The target was the zinc ribbon-containing protein from Enterobacterales, possibly a single domain of it.

Target sequence: MDKVAQYYRELLASLSQQLEQGERNIDTLVEDARQRLLATGDLTPAEVENVTRAVRRDLEEFARSYDESRAQDTDSVFTRMIKESLWQELADITDKTQLEWQEVFKDVNHHGVYSSGEVVGLGNLVCERCHHSLAFYTPETLPLCPECGFDQFQRRPFQ

Starting nanobody, numbered sequentially along the chain: QVQLVESGGGLVQTGGSLRLSCAASGRTFSIGIMGWFRQAPGKEREFVSSINWPSGETFYANSVKGRFTISRDNAKNTVYLQMNSLKAEDTAVYYCAAIELLGGGGSPDDVKKYWGQGTQVTVSS

This is the structural model for those sequences.
Amino acid sequence: MDKVAQYYRELLASLSQQLEQGERNIDTLVEDARQRLLATGDLTPAEVENVTRAVRRDLEEFARSYDESRAQDTDSVFTRMIKESLWQELADITDKTQLEWQEVFKDVNHHGVYSSGEVVGLGNLVCERCHHSLAFYTPETLPLCPECGFDQFQRRPFQ
Amino acid sequence: QVQLVESGGGLVQTGGSLRLSCAASGRTFSIGIMGWFRQAPGKEREFVSSINWPSGETFYANSVKGRFTISRDNAKNTVYLQMNSLKAEDTAVYYCAAIELLGGGGSPDDVKKYWGQGTQVTVSS
């Protein structure tokens, strides 16, 4: 596991703990995490920015997908996959604390295009050229499209 | 800056094998993906294979699955393409590509992508 993926997991765990303790301001959560990563000295400022941005985007996807799965009250592919992933703890916290994700992400904009080489920890991404889909449930480097080699993807909701 | 140098191309008979190498130098610590593309005369460059550098996960175009194997040597920052059971349609210039790790989405112009100068592979019947 590379250095970026290791810190992604640690950052997500820290955010989960803060959410469990009642923090709901996404900017505070992200800034605290950013400062902790900088303090380790293990990552460059660019790497820290990359990890924090990735976790924020993926947390938004979790919030959206988890709220949808609860509203539908169905056993989805998403629900089954997160049970075996690092996201299960956050799902447990959401239920235990009755967390309303809309409070955390009040003014969230739609995420744009994703590029190969980014770290993605949660998302259903579709190649912009050939529409091949890749699903992520753990932090991994977004590859070149396995079908056509194109380097741009768009996020699609989990179904 | 990353520089990529391909080697190992040449002339081979149908059914034969070649092994391509691509050595990366420069600021290689930020490489997240390495891979191979190929271009036959008059055709667009097409994807052949790639490897995610941190995990070692590999990907293959359908036209080469089962025949080609990509691998890496982390210590040398080198990727290899083992090409077996070569066919006439595999004739092309093979290009090595490398992509830097990025921490956020953006337009295609934001992708830091590097190309080698290519190595010719010719498969004769």

All structures and binding outcomes here were computed by a model, not measured.

The first design combined F59E and V111K and was much less likely to bind than the starting nanobody, by the model. Phe59 in the binder's CDR2 had rested against the target's Pro143 and Pro146, while Val111 in CDR3 only grazed the target. The variant had no reliable pose, but trading an aromatic ring for a charge beside two prolines probably sacrificed useful nonpolar contact.

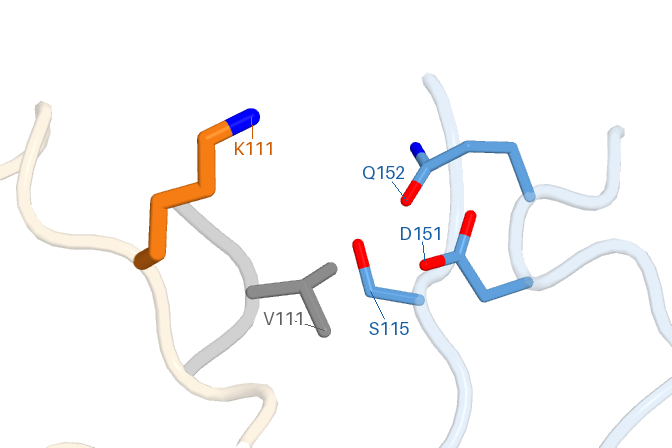
V111K laid onto the earlier pose near target Ser115, Asp151 and Gln152, with the old side chain gray, the new one orange and target residues blue. In every panel, a dashed line is a polar contact in that particular model; the text follows the consensus of the predictions, so the two can differ.

With G32A, L102K and G103A, the model found the nanobody more likely to bind, and this design became the current lead. The pose shifted. Ala32 in CDR1 and Leu101 in CDR3 settled against the target's Gly117, and Ala103 met the target's Ala46. Lys102 gave up the leucine's backbone hydrogen bond to Gly117 and its contact with target Glu118. The added methyl groups may have filled small gaps where glycine offered little.

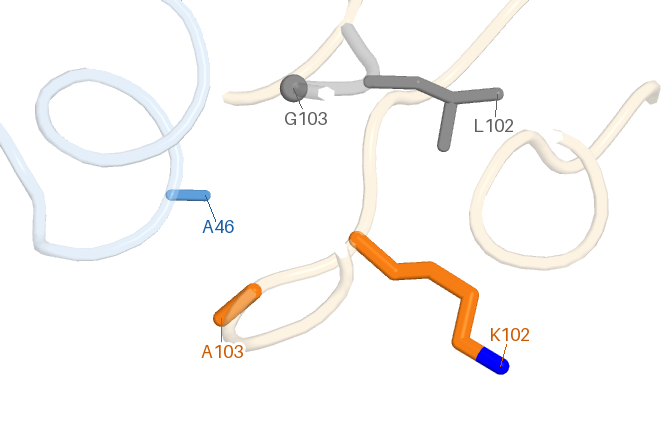
L102K and G103A near target Ala46, with the old binder laid onto the new pose.

Adding F29S and S107P made binding more likely again, by the model, and both were carried forward. Phe29 in CDR1 had leaned on the target's Thr44. The smaller serine only brushed it, and neighboring Ser30 now hydrogen-bonded to that threonine, perhaps because it had room to approach. In CDR3, Leu101 gained contact with target Glu47 and Ala103 with target Pro45, although Ile99 eased away from target Leu144. Position 107 stayed peripheral.

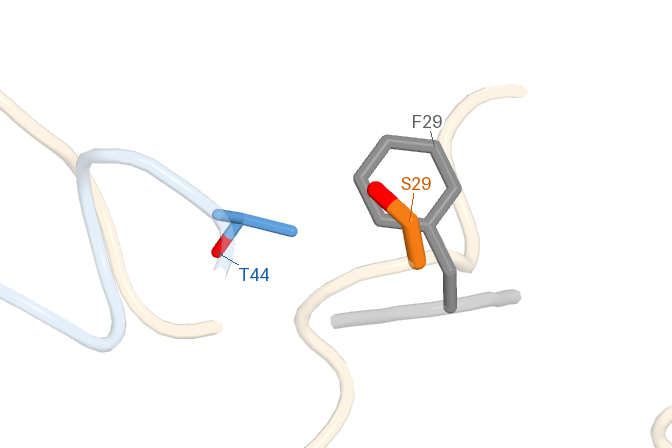
F29S beside target Thr44.

N52S with G104A was much less likely to bind than the current lead, according to the model. Asn52 in CDR2 had hydrogen-bonded to the backbone of target Thr141 and nestled against Pro143, and serine seemed too short to do either. In CDR3, position 104 switched its backbone hydrogen bond from target Glu49 to Arg53. The binder's Ser30 also lost its bond to Thr44.

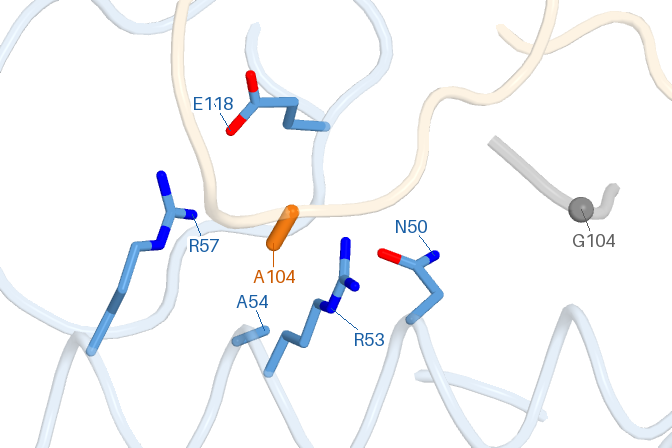
G104A near target Asn50, Arg53, Ala54, Arg57 and Glu118, with the old binder laid onto the new pose.

The model rated S50A plus S55T much less likely to bind. These CDR2 serines had made only glancing contact, Ser50 with target Leu144 and Ser55 with target Asp2. No dependable pose emerged, and the old contacts did not explain so large a drop.

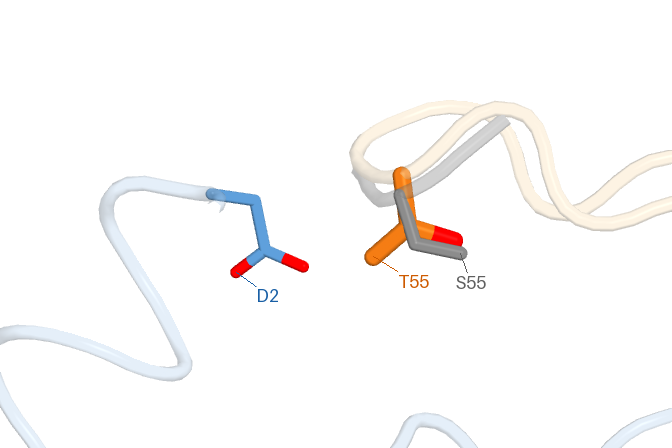
S55T laid onto the earlier pose near target Asp2.

Pairing N52F with L101E also left the nanobody much less likely to bind, by the model, and without a trustworthy pose. Phenylalanine could not supply Asn52's side-chain hydrogen bond to the target backbone. Leu101 had lain against the target's Glu47, Asn50 and Gly117, where a glutamate would probably face both burial and repulsion from Glu47.

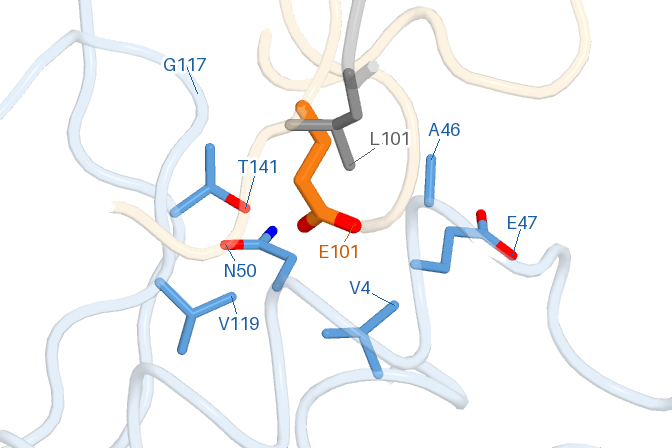
L101E laid onto the earlier pose among target residues including Ala46, Glu47, Asn50 and Gly117.

S29F and A103G restored two original residues, and the model judged the result much less likely to bind. Phe29 found no stable contact, and Gly103 lost the alanine's snug fit against target Pro45 and Ala46. The binder's Ser30 let go of target Thr44, and Leu101 of target Glu47, undoing earlier gains.

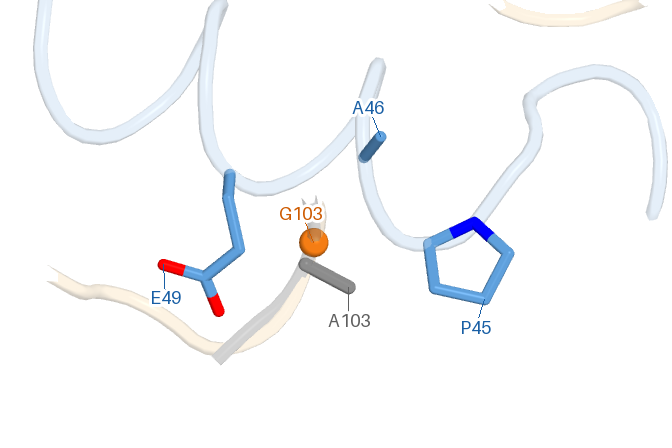
A103G beside target Pro45, Ala46 and Glu49.

For I33T with I99V, binding was much less likely in the model. Ile33 in CDR1 had been surrounded by the target's Ser116, Gly117, Thr141, Pro143 and Leu144, and Ile99 in CDR3 skimmed the same patch. The variant's pose was uncertain, but shrinking both side chains and making one polar plausibly left this patch poorly filled.

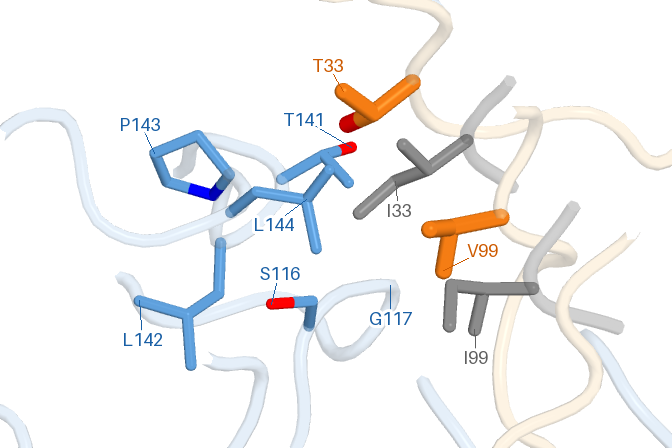
I33T and I99V by target Ser116, Gly117 and Thr141 through Leu144.

Reverting both K102L and A103G gave a design that the model considered less likely to bind. Neither lysine nor leucine at 102 did more than brush the target. Gly103 again lost its hold on target Pro45 and Ala46, and the contacts from Ser30 to target Thr44 and Leu101 to target Glu47 again disappeared. The repetition suggested that the alanine helped seat the binder, though it was never changed alone.

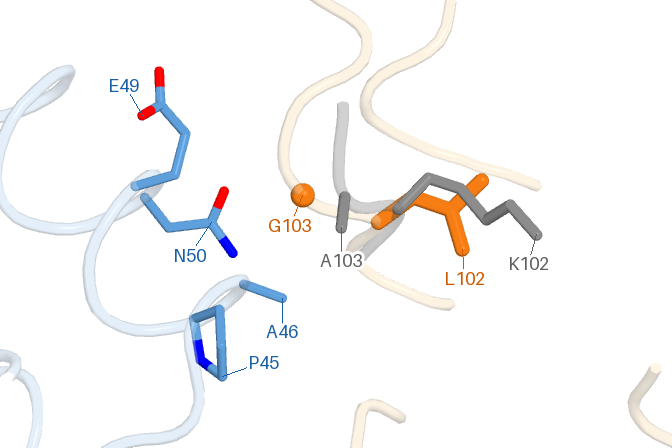
A103G and K102L near target Pro45, Ala46, Glu49 and Asn50.

Together, S30G, G104P and K113E were much less likely to bind, by the model. The pose could not be established, but each substitution threatened a polar contact. Glycine lacked the hydroxyl that Ser30 offered target Thr44, and proline had no backbone NH and could distort the loop where Gly104 bonded to target Glu49. In CDR3, Glu113 put a like charge in place of the lysine that had formed a salt bridge with target Asp151.

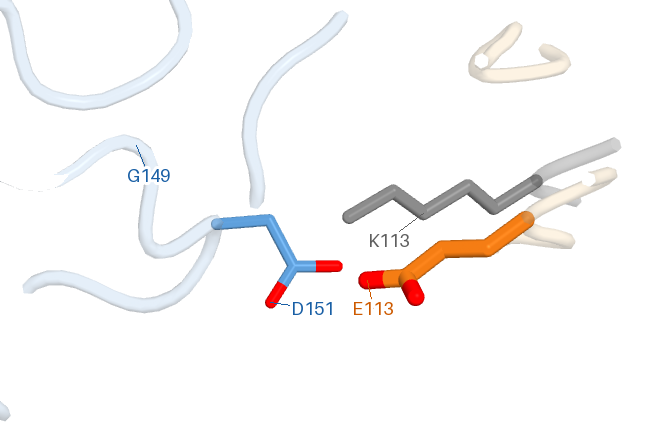
K113E near target Gly149 and Asp151.

The combination of F59Y, A103S and P107R came out of the model much less likely to bind. Tyr59 kept the ring's contact with target Pro143 and Pro146, and Arg107 remained marginal. Ser103, however, had no lasting contact, and the binder lost its hydrogen bonds to target Thr44 and Glu49. A hydroxyl may have suited the nonpolar spot at Pro45 and Ala46 poorly.

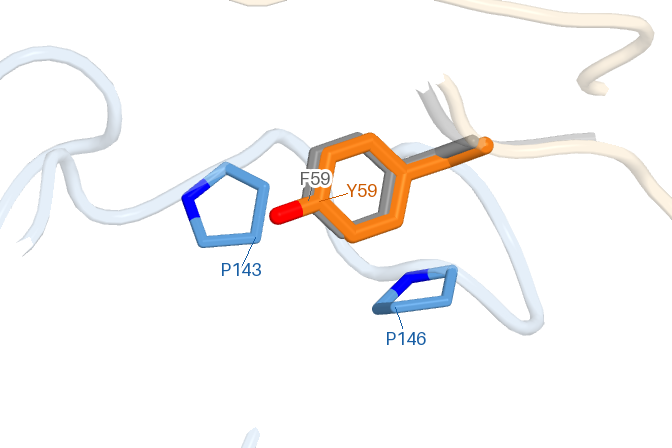
F59Y against target Pro143 and Pro146.

A design carrying S29D, N52Y and L101E was much less likely to bind, the model predicted, and had no credible pose. The binder's Ser29 and Leu101 had both been near target Glu47, so two acids there could have been repelled. Tyrosine was also probably too bulky to reproduce Asn52's bond to the backbone of target Thr141.

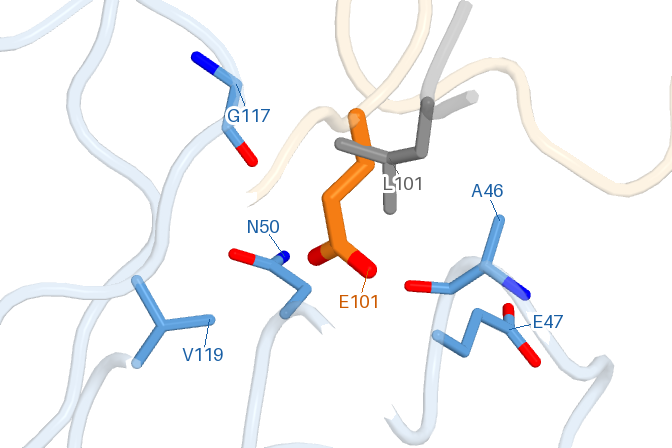
L101E laid onto the earlier pose near target Ala46, Glu47, Asn50, Gly117 and Val119.

Changing CDR3 with G104S, D110E and V111A made the nanobody much less likely to bind, by the model. The pose moved, and Ser104 hydrogen-bonded to target Asn50 and Val119 instead of Glu49. Glu110 no longer sat against target Glu118, and Ala111 loosened the valine's contact with target Ser115. Meanwhile CDR1 lost its grip on target Thr44 and Gly117, a cost the new bonds apparently did not repay.

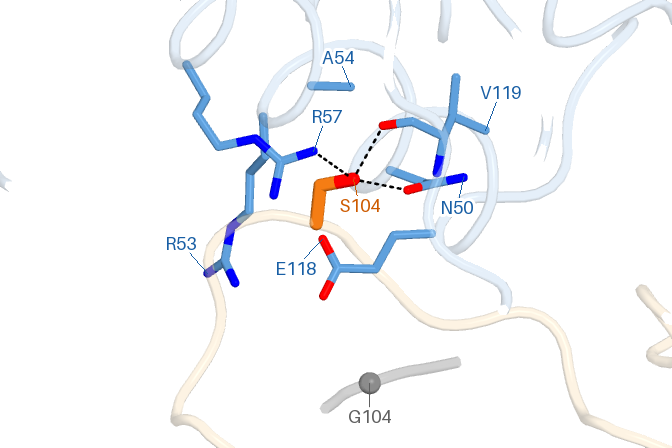
G104S near target residues including Asn50, Ala54 and Val119, with the old binder laid onto the new pose.

By the model, I99S with L101N was much less likely to bind. Ile99 had lightly touched the target's Ser116, Gly117 and Leu144, and Leu101 had bridged its Glu47, Asn50 and Gly117. No reliable pose remained. Since uncharged asparagine was involved this time, the trouble at 101 may have been lost hydrophobic bulk as well as charge, though Ser99 could also have been responsible.

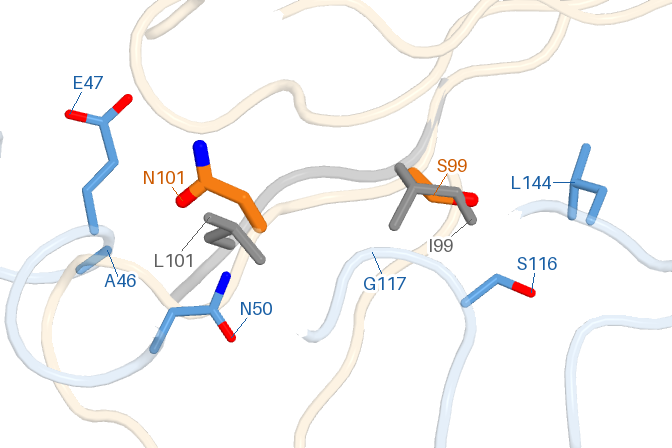
L101N and I99S laid onto the earlier pose near target Glu47, Asn50, Ser116, Gly117 and Leu144.

P108G and D110G produced a design more likely to bind, by the model, and it took over as the current lead. In CDR3, Pro108 had made no consistent contact, while Asp110 had pressed against the target's negatively charged Glu118. Both glycines only skimmed the surface, and Val111 lost its packing on target Ser115. Relief of repulsion was a plausible explanation, as was a more adaptable loop.

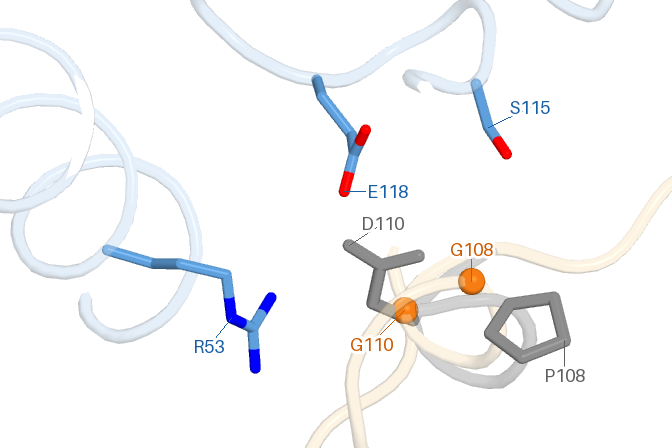
D110G and P108G near target Arg53, Ser115 and Glu118.

With A32N, G105S and G110E added, the model found binding much less likely. Asn32 kept the alanine's contact with target Gly117 and added a hydrogen bond to its backbone. Ser105 preserved the glycine's backbone bond to target Arg53, and Glu110 found no steady partner. Elsewhere, Ile33 slipped off Gly117 and the bonds to target Thr44 and Glu49 vanished, so the larger side chains may have disturbed the overall fit.

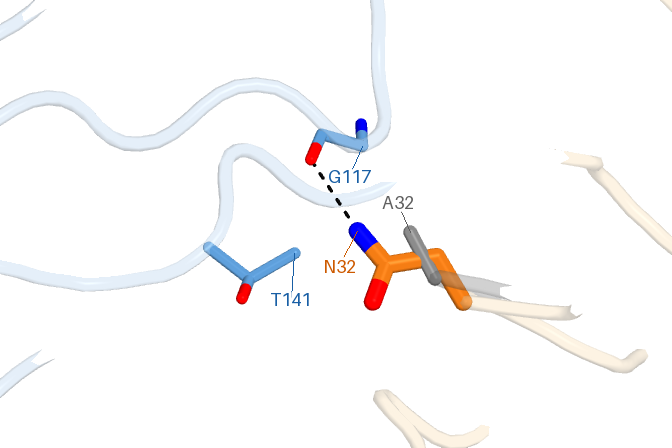
A32N beside target Gly117 and Thr141.

K102G with G104A was less likely to bind than the current lead, in the model's estimate. Position 102 hardly engaged the target either way. Ala104 lost the glycine's backbone bond to target Glu49, while Ala103 came away from target Ala46 and Gly105 lost its bond to target Arg53. This stretch of CDR3 seemed to need a shape that glycine at 104 allowed.

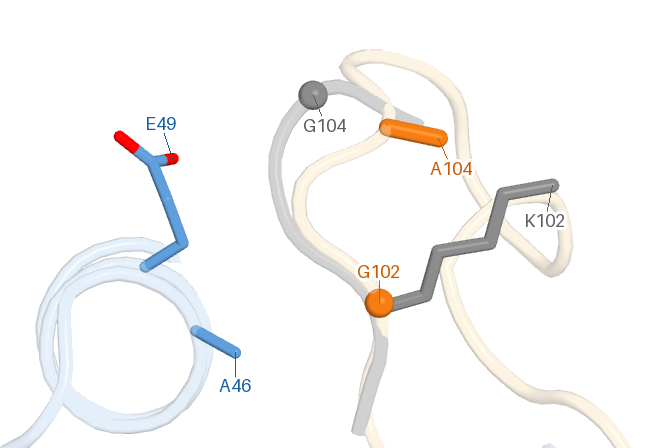
G104A and K102G near target Ala46 and Glu49.

The best design overall carried F29S, G32A, L102K, G103A, S107P, P108G and D110G. By the model, it was much more likely to bind than the starting nanobody, and its interface was predicted with confidence.

Final sequence: QVQLVESGGGLVQTGGSLRLSCAASGRTSSIAIMGWFRQAPGKEREFVSSINWPSGETFYANSVKGRFTISRDNAKNTVYLQMNSLKAEDTAVYYCAAIELKAGGGPGDGVKKYWGQGTQVTVSS

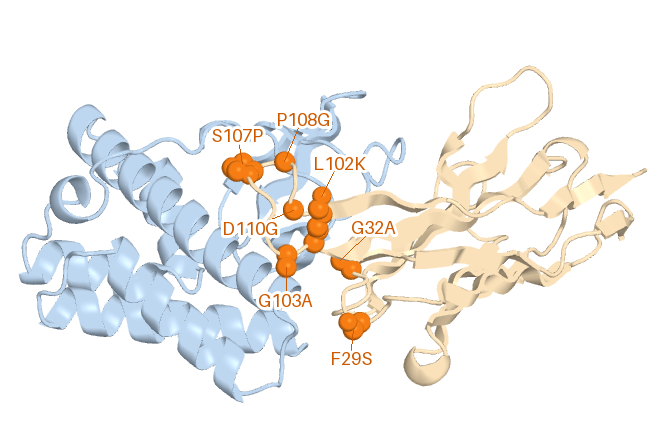
The final complex, with the target pale blue, the binder pale orange and side chains that differ from the start as orange spheres.

The predictions favored hydrophobic cover for the target's surface from Thr141 to Gly149, supplied by the binder's Ile33, Ile99 and Phe59 and the framework residues Phe37 and Phe47. They also favored leucine at 101 between target Glu47 and Gly117, alanines at 32 and 103, and a small residue at 29. The polar anchors were binder Ser30 to target Thr44, Asn52 to the Thr141 backbone, Lys113 to Asp151, and the backbones of Gly104 and Gly105 to Glu49 and Arg53.

The model disfavored designs that put acids near the target's Glu47, Glu118 or Asp151, made the hydrophobic positions polar, or replaced the binder's Asn52 or Gly104. Because substitutions always came in groups, these preferences remained inferences from combined changes.